Reading a nanobody interface, one mutant at a time

The target is an anti-sigma factor antagonist from Treponema.

Target sequence: MTITENKSSNSLELVISGRLDTGTAPELEAKLKQIDKDTQTLYLNLQNIQYISSAGLRVVLLAHKLMLPTGGKMIIRSPSAFTKQVLEATGMDSILTVE

Starting design, a nanobody (VHH): QVQLVESGGGLVQAGGSLRLSCTASGRTSGTLYMAWFRQAPGKEREFLATVIWSNGKTYYMDSVKGRFTISRDKGKNTVYLQMDSLKPEDTAVYYCTAMRGGEDLPEYWGQGTQVTVSS

Modelled complex:
């Protein structure tokens, strides 16, 4: 798994590649916990994620929850058709913003 | 708890076919998807295909698309992997996995079934 950071004024985009599962989710979690407090918009770009497990979904939910206390938001970009189906099936599409 | 049991593995010649089955037992209500992975000796575990349990939609890695077909039988709590045009590089232990709905989104793995493709 690779994570590419794209910063702009008050936003951060994390472009994540590979699988988001039990073996890889901790690396993303560690990155999320280091995000500058000034970040107003966090983008998780999932265009290069082919598979997401329950561990991956928990880290996505963590990203959403980390943005709440600061008044910011987390936005998912470009999820695959499979990832979209999983988000719908778990009800996370009603909580998360997907572009 | 959910238990997953794979079957249908074995030895087959290149160009042949096998059909794997994986049957779920226990607390199977609320299954969100089931999927197949494989692991060849000395390699990382590889995702192959998945089926969404409620609507039957399927998704495949490009490496197996056109040769492998995932399907499900909801009444039997069983997912299948039909493997056609097998190559020696398909030799691996094949695992099924399932994710169930609920608060913690529990996920389960089978013990695996060996597939060996001889040249």
């Amino acid at each position: 798994m690779t994570i590419t950071e794209n910063k702009s004024s008050n936003s951060l985009e994390l472009v994540i590649s590979g699988r988001l599962d039990t073996g890889t989710a901790p690396e993303l979690e560690a990155k999320l916990k280091q995000i500058d407090k000034d970040t107003q918009t966090l983008y998780l770009n999932l265009q290069n994620i082919q598979y997401i497990s329950s561990a991956g979904l928990r880290v996505v939910l963590l990203a959403h929850k980390l943005m709440l206390p600061t008044g910011g938001k987390m936005i998912i970009r470009s999820p695959s058709a499979f990832t979209k189906q999983v988000l719908e099936a778990t009800g996370m599409d009603s909580i998360l913003t997907v572009e | 708890q959910v238990q997953l049991v794979e079957s249908g593995g074995g030895l087959v010649q290149a160009g042949g076919s096998l059909r794997l089955s994986c049957t779920a037992s226990g607390r199977t209500s609320g299954t969100l998807y089931m999927a197949w992975f494989r692991q060849a000796p000395g390699k990382e575990r590889e995702f192959l295909a998945t089926v969404i349990w409620s609507n039957g939609k399927t998704y495949y890695m490009d490496s197996v698309k056109g040769r492998f077909t995932i399907s499900r039988d909801k009444g039997k709590n069983t997912v299948y992997l039909q493997m056609d045009s097998l190559k020696p590089e398909d030799t691996a232990v094949y695992y099924c996995t399932a994710m169930r709905g609920g608060e913690d989104l529990p996920e389960y793995w089978g013990q695996g079934t060996q597939v060996t493709v001889s040249s």

Every structure and outcome here is computed, not measured, so the binding effects, however plausible, remain predictions.

1. Relative to the best design so far, which at this point is the starting design, is the L32→Y/L105→M mutant a tighter or a looser binder of the target? Binder L32, in CDR1, only grazes target A89 and T90. Binder L105, in CDR3, does more: its backbone hydrogen-bonds to target S54, and its side chain packs against target L57 and T90. The mutant is predicted to be much looser. The model finds no trustworthy placement for it, so there are no new contacts to read. The two mutations arrive together, and the loss can't be assigned to either.

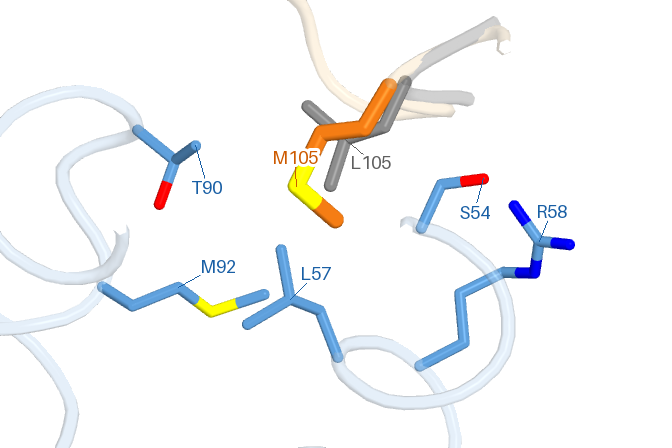
Close-up of L105→M, with the old side chain in gray, the new one in orange and target residues S54, L57, R58, T90 and M92 in blue. The close-ups each come from a single predicted structure, whose polar contacts are dashed; the discussion ignores those that don't recur across predictions.

2. Does Y33→R strengthen how the binder holds onto the target? Y33 sits in CDR1. Its side chain hydrogen-bonds to target Y51 and to the backbone of target I52, and its ring rests against target Y51, F82 and V86. No, predicted binding gets much weaker, and the modelled complex loses its definition. A likely reason is that arginine brings a positive charge and no aromatic ring to a largely greasy patch.

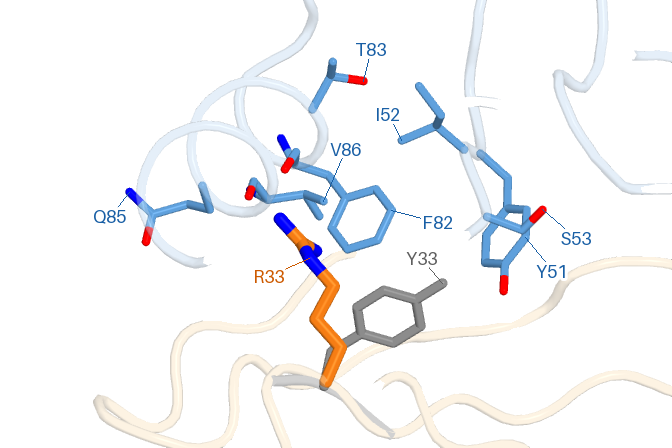
Close-up of Y33→R, laid onto the earlier design's pose, with target residues including Y51, I52, F82 and V86.

3. How does the I52→G/Y59→F mutant stack up against the best design so far on binding? Both positions are in CDR2. Binder I52 packs against target F82 and Q85, while binder Y59 covers target A81 and F82. The mutant is predicted to fall far behind, with no dependable pose. Glycine has no side chain to offer F82 or Q85, which probably hurts, but the pair doesn't show how much the change at 59 adds.

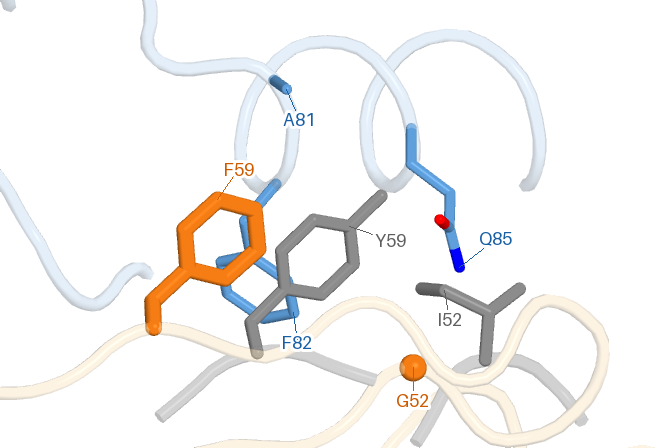
Close-up of I52→G and Y59→F, with target residues A81, F82 and Q85.

4. What is the net effect on binding when the best design so far is altered to give the L32→Q/T50→K mutant? Binder L32 makes its light contact with target A89 and T90, and binder T50, in CDR2, packs against target F82. The predicted effect is a large net loss, and the model can't place the mutant with confidence. Both new side chains are more polar than suits greasy surroundings, and lysine is also charged and long. That is a plausible cause, though the two mutations aren't separated.

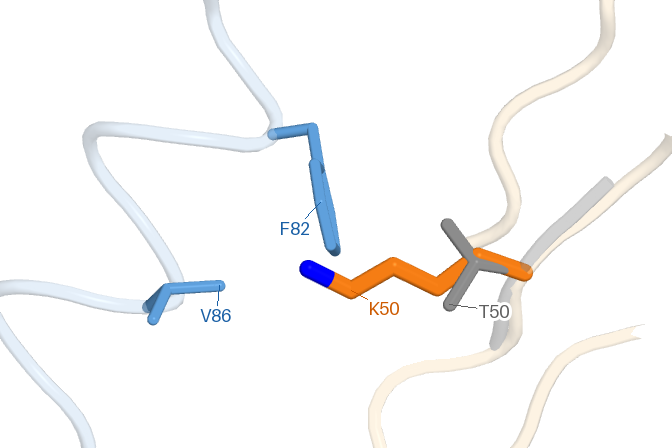
Close-up of T50→K, laid onto the earlier design's pose, with target residues F82 and V86.

5. How does I52→L change affinity for the target? This is a single mutation in CDR2, at the binder residue that lies against target F82 and Q85. It is predicted to lower affinity by a wide margin, and the modelled complex is no longer well defined. Leucine is as large and as greasy as isoleucine, so neither size nor polarity accounts for the result. The two differ in where the side chain branches, but the contacts don't show whether that is the cause.

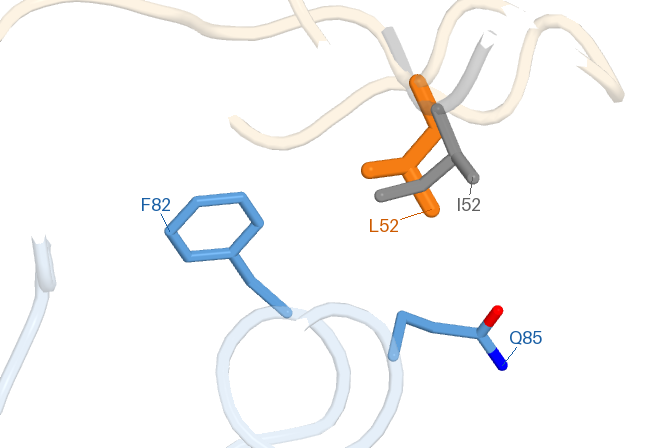
Close-up of I52→L, with target residues F82 and Q85.

6. Determine whether binding rises after Y33→N. The binder's CDR1 tyrosine is again the one replaced, with its hydrogen bonds to target Y51 and the I52 backbone and its packing on target Y51, F82 and V86. No, predicted binding falls steeply, and no reliable pose emerges. Asparagine can still form hydrogen bonds, but it is small and has no ring, so it probably can't cover the greasy surface that tyrosine covers.

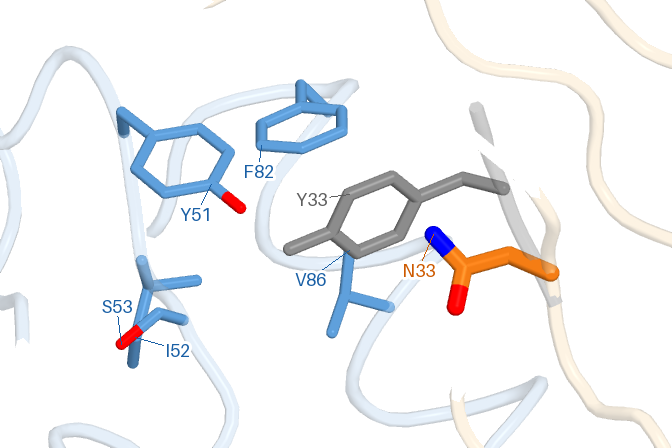
Close-up of Y33→N, with target residues Y51, I52, S53, F82 and V86.

7. Relative to the best design so far, is the S29→F/T58→A mutant a tighter or a looser binder of the target? Binder S29 is in CDR1 and T58 in CDR2, and neither keeps a steady contact with the target. The mutant is predicted to be tighter, by a plain margin. F29 and A58 still make no steady contact themselves. The one new contact is elsewhere, where binder F47, in the framework, now also packs against target Q50. The contacts don't explain how the mutations help, or which one matters. Both are carried forward, and the best design so far now has F29 and A58.

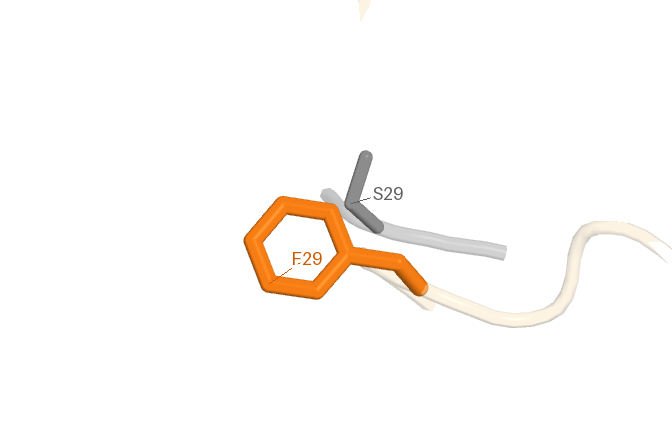
Close-up of S29→F, where no target residue is close enough to be drawn.

8. Does Y59→D strengthen how the binder holds onto the target? Binder Y59, in CDR2, lies over target A81 and F82. No, binding is predicted to become much weaker, and the model offers no firm pose. This time the position is tested alone. Aspartate is smaller than tyrosine, negatively charged and without a ring, so it is probably a poor partner for an alanine and a phenylalanine.

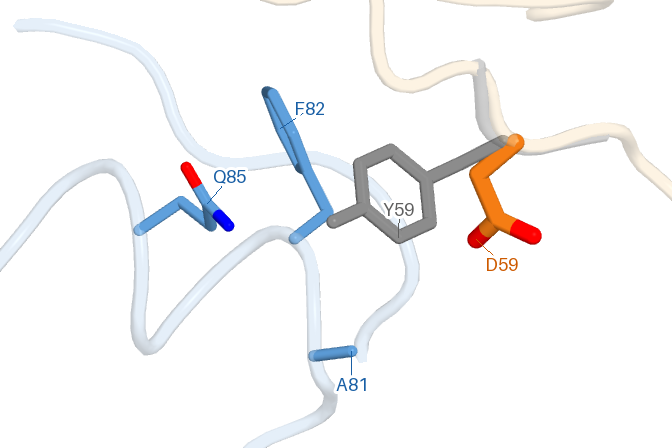
Close-up of Y59→D, laid onto the earlier design's pose, with target residues A81, F82 and Q85.

9. How does the L32→Y/Y33→K mutant stack up against the best design so far on binding? These are neighbors in CDR1. Binder L32 touches target A89 and T90 lightly, while binder Y33 holds target Y51, the I52 backbone, F82 and V86. The mutant is predicted to be far behind, without a credible pose. Lysine, like arginine, puts a charge where an aromatic ring was, which is a likely contributor. What tyrosine does at 32 stays hidden behind it.

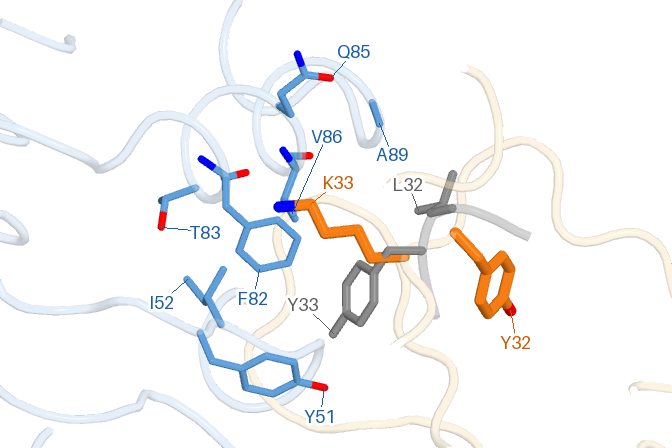
Close-up of L32→Y and Y33→K, laid onto the earlier design's pose, with target residues including Y51, F82, V86 and A89.

10. What is the net effect on binding when the best design so far is altered to give the T50→D/Y59→G mutant? Both CDR2 residues meet target F82, and binder Y59 also reaches target A81. The prediction is a large net loss, with the mutant's placement left unsettled. One mutation adds a negative charge beside a phenylalanine and the other removes a whole aromatic side chain. Either could plausibly do harm, and the pair doesn't say which does more.

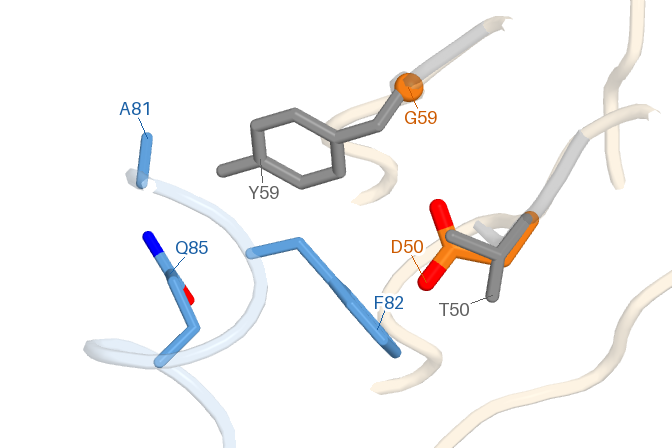
Close-up of T50→D and Y59→G, laid onto the earlier design's pose, with target residues A81, F82 and Q85.

11. How does L32→A/Y59→K change affinity for the target? Binder L32 brushes target A89 and T90 from CDR1, and binder Y59 packs on target A81 and F82 from CDR2. The mutations are predicted to lower affinity a great deal, and the modelled pose can't be relied on. Lysine swaps the ring at 59 for a flexible, positively charged chain, which likely suits A81 and F82 poorly. The share due to alanine at 32 is unknown.

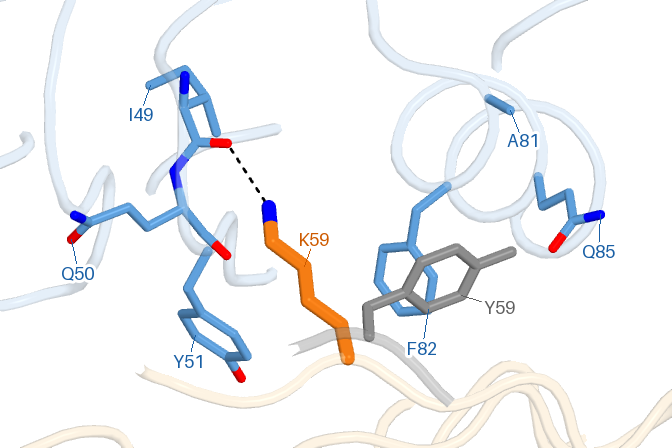
Close-up of Y59→K, with target residues including Q50, Y51, A81, F82 and Q85.

12. Determine whether binding rises after L105→T. In the best design so far, the backbone of binder L105, in CDR3, hydrogen-bonds to target S54, and its side chain packs on target T90. No, predicted binding falls, by a plain margin. T105 now only skims target S54. Nearby, binder N55 loses its hydrogen bond to target Q85, M99 its packing on target L57, and D104 its backbone hydrogen bond to target R58, while E107 gains packing on target T22. Threonine is smaller and more polar than leucine, so it probably anchors this part of CDR3 less well.

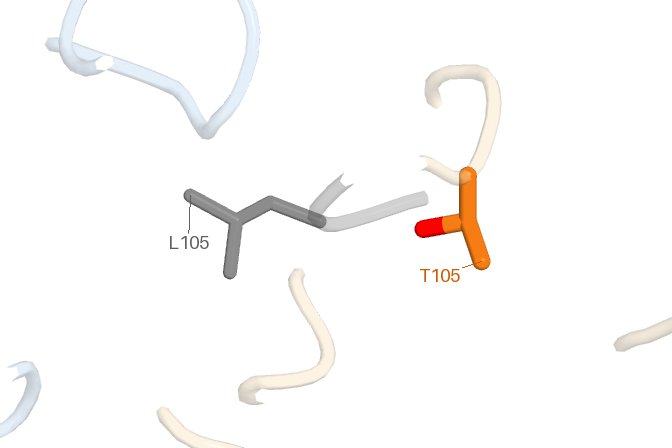
Close-up of L105→T, with the old binder laid onto the new pose and no target residue close enough to be drawn.

13. Relative to the best design so far, is the T50→L mutant a tighter or a looser binder of the target? Binder T50, in CDR2, packs against target F82. The mutant is predicted to be much looser, and the model doesn't commit to a pose. Leucine is greasier than threonine, which might seem welcome beside a phenylalanine, but it is also larger. The likely problem is a lack of room for the extra bulk.

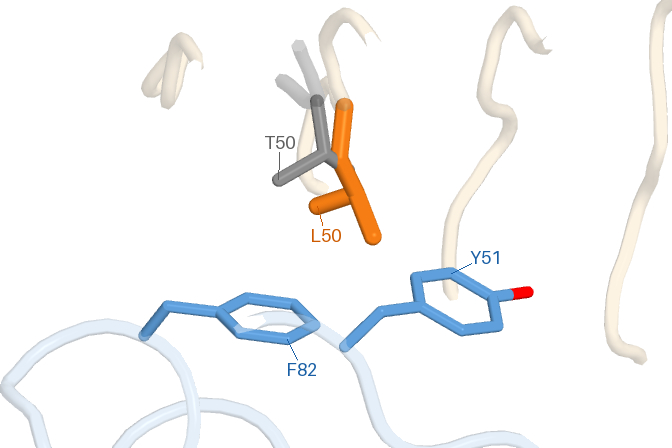
Close-up of T50→L, with target residues Y51 and F82.

14. Does L32→Y/T97→G strengthen how the binder holds onto the target? Binder L32 is in slight contact with target A89 and T90, and binder T97, in CDR3, is in slight contact with target Y51. No, binding is predicted to weaken greatly, and the pose is too uncertain to interpret. With so little contact at either position beforehand, the old contacts don't explain a loss this large, and the two mutations can't be told apart.

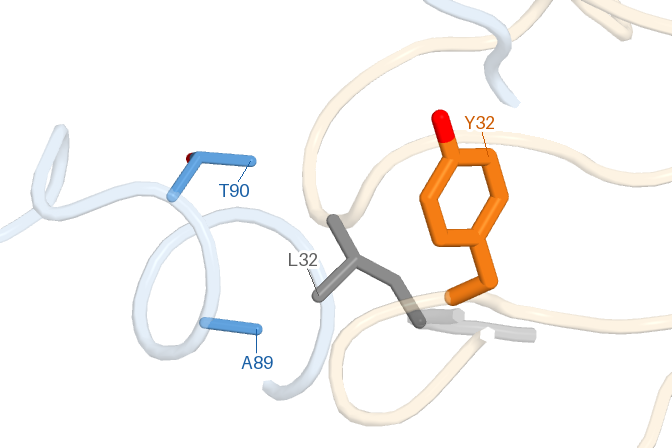
Close-up of L32→Y, laid onto the earlier design's pose, with target residues A89 and T90.

15. How does the L32→I mutant stack up against the best design so far on binding? The CDR1 leucine makes only a faint contact with target A89 and T90. The mutant is predicted to be ahead, by a plain margin. I32 now packs properly on both target residues, although binder E107 gives up a hydrogen bond to the backbone of target S54. Isoleucine is the same size as leucine but branches nearer the backbone, which may let it meet this surface better. I32 is carried forward alongside F29 and A58.

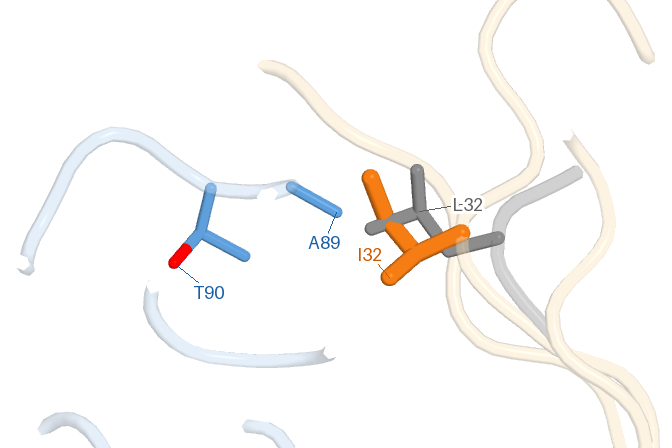
Close-up of L32→I, with target residues A89 and T90.

16. What is the net effect on binding when the best design so far is altered to give the I32→V mutant? Binder I32 packs on target A89 and T90. No net effect is predicted. V32 keeps T90, trades A89 for target V86, and binder E107 regains its hydrogen bond to the S54 backbone. Valine is greasy and only slightly smaller than isoleucine, which probably explains why so little changes. The best design so far keeps I32.

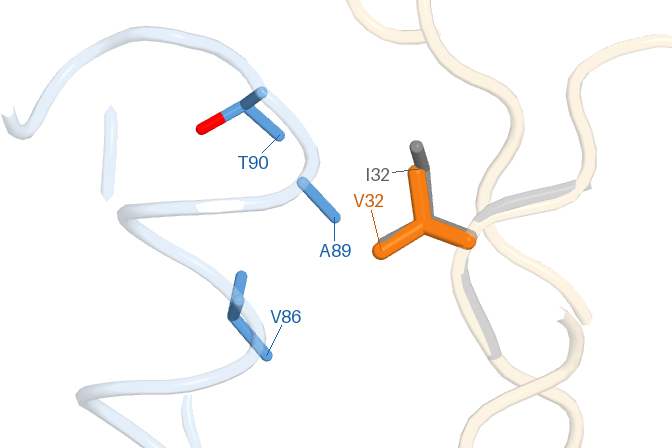
Close-up of I32→V, with target residues V86, A89 and T90.

17. How does Y59→P/L105→I change affinity for the target? Binder Y59 packs on target A81 and F82. The backbone of binder L105 hydrogen-bonds to target S54, and its side chain packs on S54, L57 and T90. The pair is predicted to lower affinity a great deal. P59 merely grazes F82, while I105 keeps L57 and T90 but loses both contacts with S54. Binder F37 and the R45 backbone let go of target R19, and N55 loses its hydrogen bond to target Q85, though M99 gains target S53. Losing the ring at 59 is a likely contributor, but the pair leaves the blame shared.

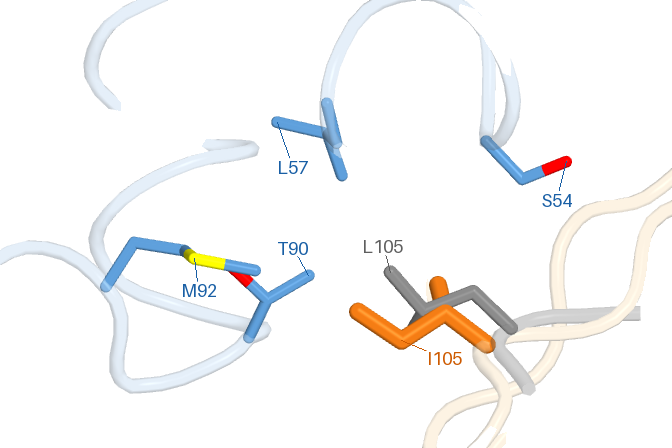
Close-up of L105→I, with target residues S54, L57, T90 and M92.

18. Determine whether binding rises after T50→I. Binder T50 packs on target F82. No, predicted binding falls sharply. I50 still packs on F82 and even adds target Y51, but binder Y33 loses its packing on F82, and F37 loses target R19. As with leucine, the larger side chain probably crowds its neighbors, so its own extra contact doesn't pay.

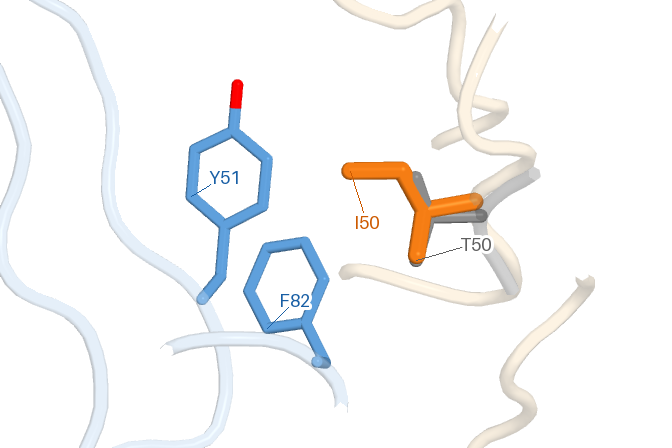
Close-up of T50→I, with target residues Y51 and F82.

19. Relative to the best design so far, is the Y33→L mutant a tighter or a looser binder of the target? Binder Y33 hydrogen-bonds to target Y51 and the I52 backbone and packs on target Y51, F82 and V86. The mutant is predicted to be much looser. L33 keeps F82 and V86 but loses everything at Y51 and I52, and the whole pose shifts. Binder F37 and F47 pick up F82, and F47 also A81, while F47 leaves Y51 and the contacts of F37 and the R45 backbone with target R19 disappear. Leucine is greasy but can't hydrogen-bond through its side chain, which is probably what it lacks here.

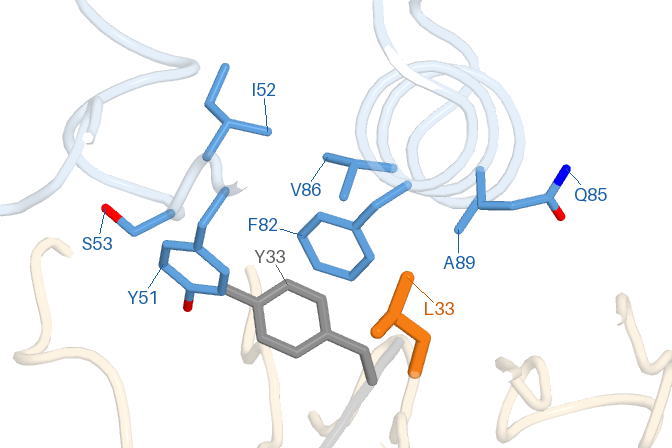
Close-up of Y33→L, with target residues including Y51, I52, F82 and V86.

The overall best design is therefore the starting nanobody with S29→F, T58→A and L32→I, and it is predicted to bind far better than the start.

Final design: QVQLVESGGGLVQAGGSLRLSCTASGRTFGTIYMAWFRQAPGKEREFLATVIWSNGKAYYMDSVKGRFTISRDKGKNTVYLQMDSLKPEDTAVYYCTAMRGGEDLPEYWGQGTQVTVSS

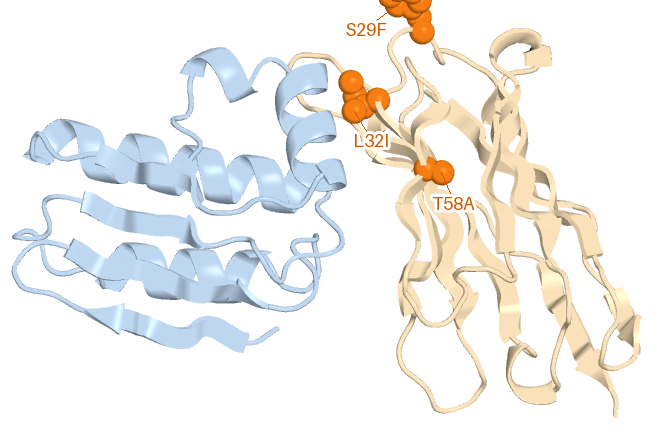
The whole final complex, with the target in pale blue, the binder in pale orange and the side chains that differ from the start as orange spheres.

What does this target want from a binder? The predictions favor an aromatic residue that can also hydrogen-bond at position 33, facing target Y51, I52, F82 and V86. Charged, small and purely greasy replacements are all predicted to lose heavily there, although lysine was tried only alongside another mutation.

At 59, they favor keeping tyrosine over target A81 and F82. Aspartate fails alone. Phenylalanine, glycine, lysine and proline fail only in company, so their own effects are less certain.

At 50, a small, uncharged threonine beside F82 looks best. Leucine and isoleucine each fail alone, and lysine and aspartate fail in pairs. At 52, isoleucine is worth keeping against F82 and Q85, since even leucine is predicted to cost a great deal.

At 32, a greasy side chain branched close to the backbone, isoleucine or valine, suits target A89 and T90. Tyrosine, glutamine and alanine appear only in losing pairs, so the case against them is suggestive.

At 105, leucine is the safest choice near target S54, L57 and T90. Threonine is predicted to be worse on its own, while methionine and isoleucine were never isolated.

Binder N55, M99, D104 and E107 also touch the target, but none was mutated, so their importance is read from contacts alone. Finally, F29 and A58 are a reminder that mutations without steady target contact can still improve the prediction, here for reasons the contacts don't reveal.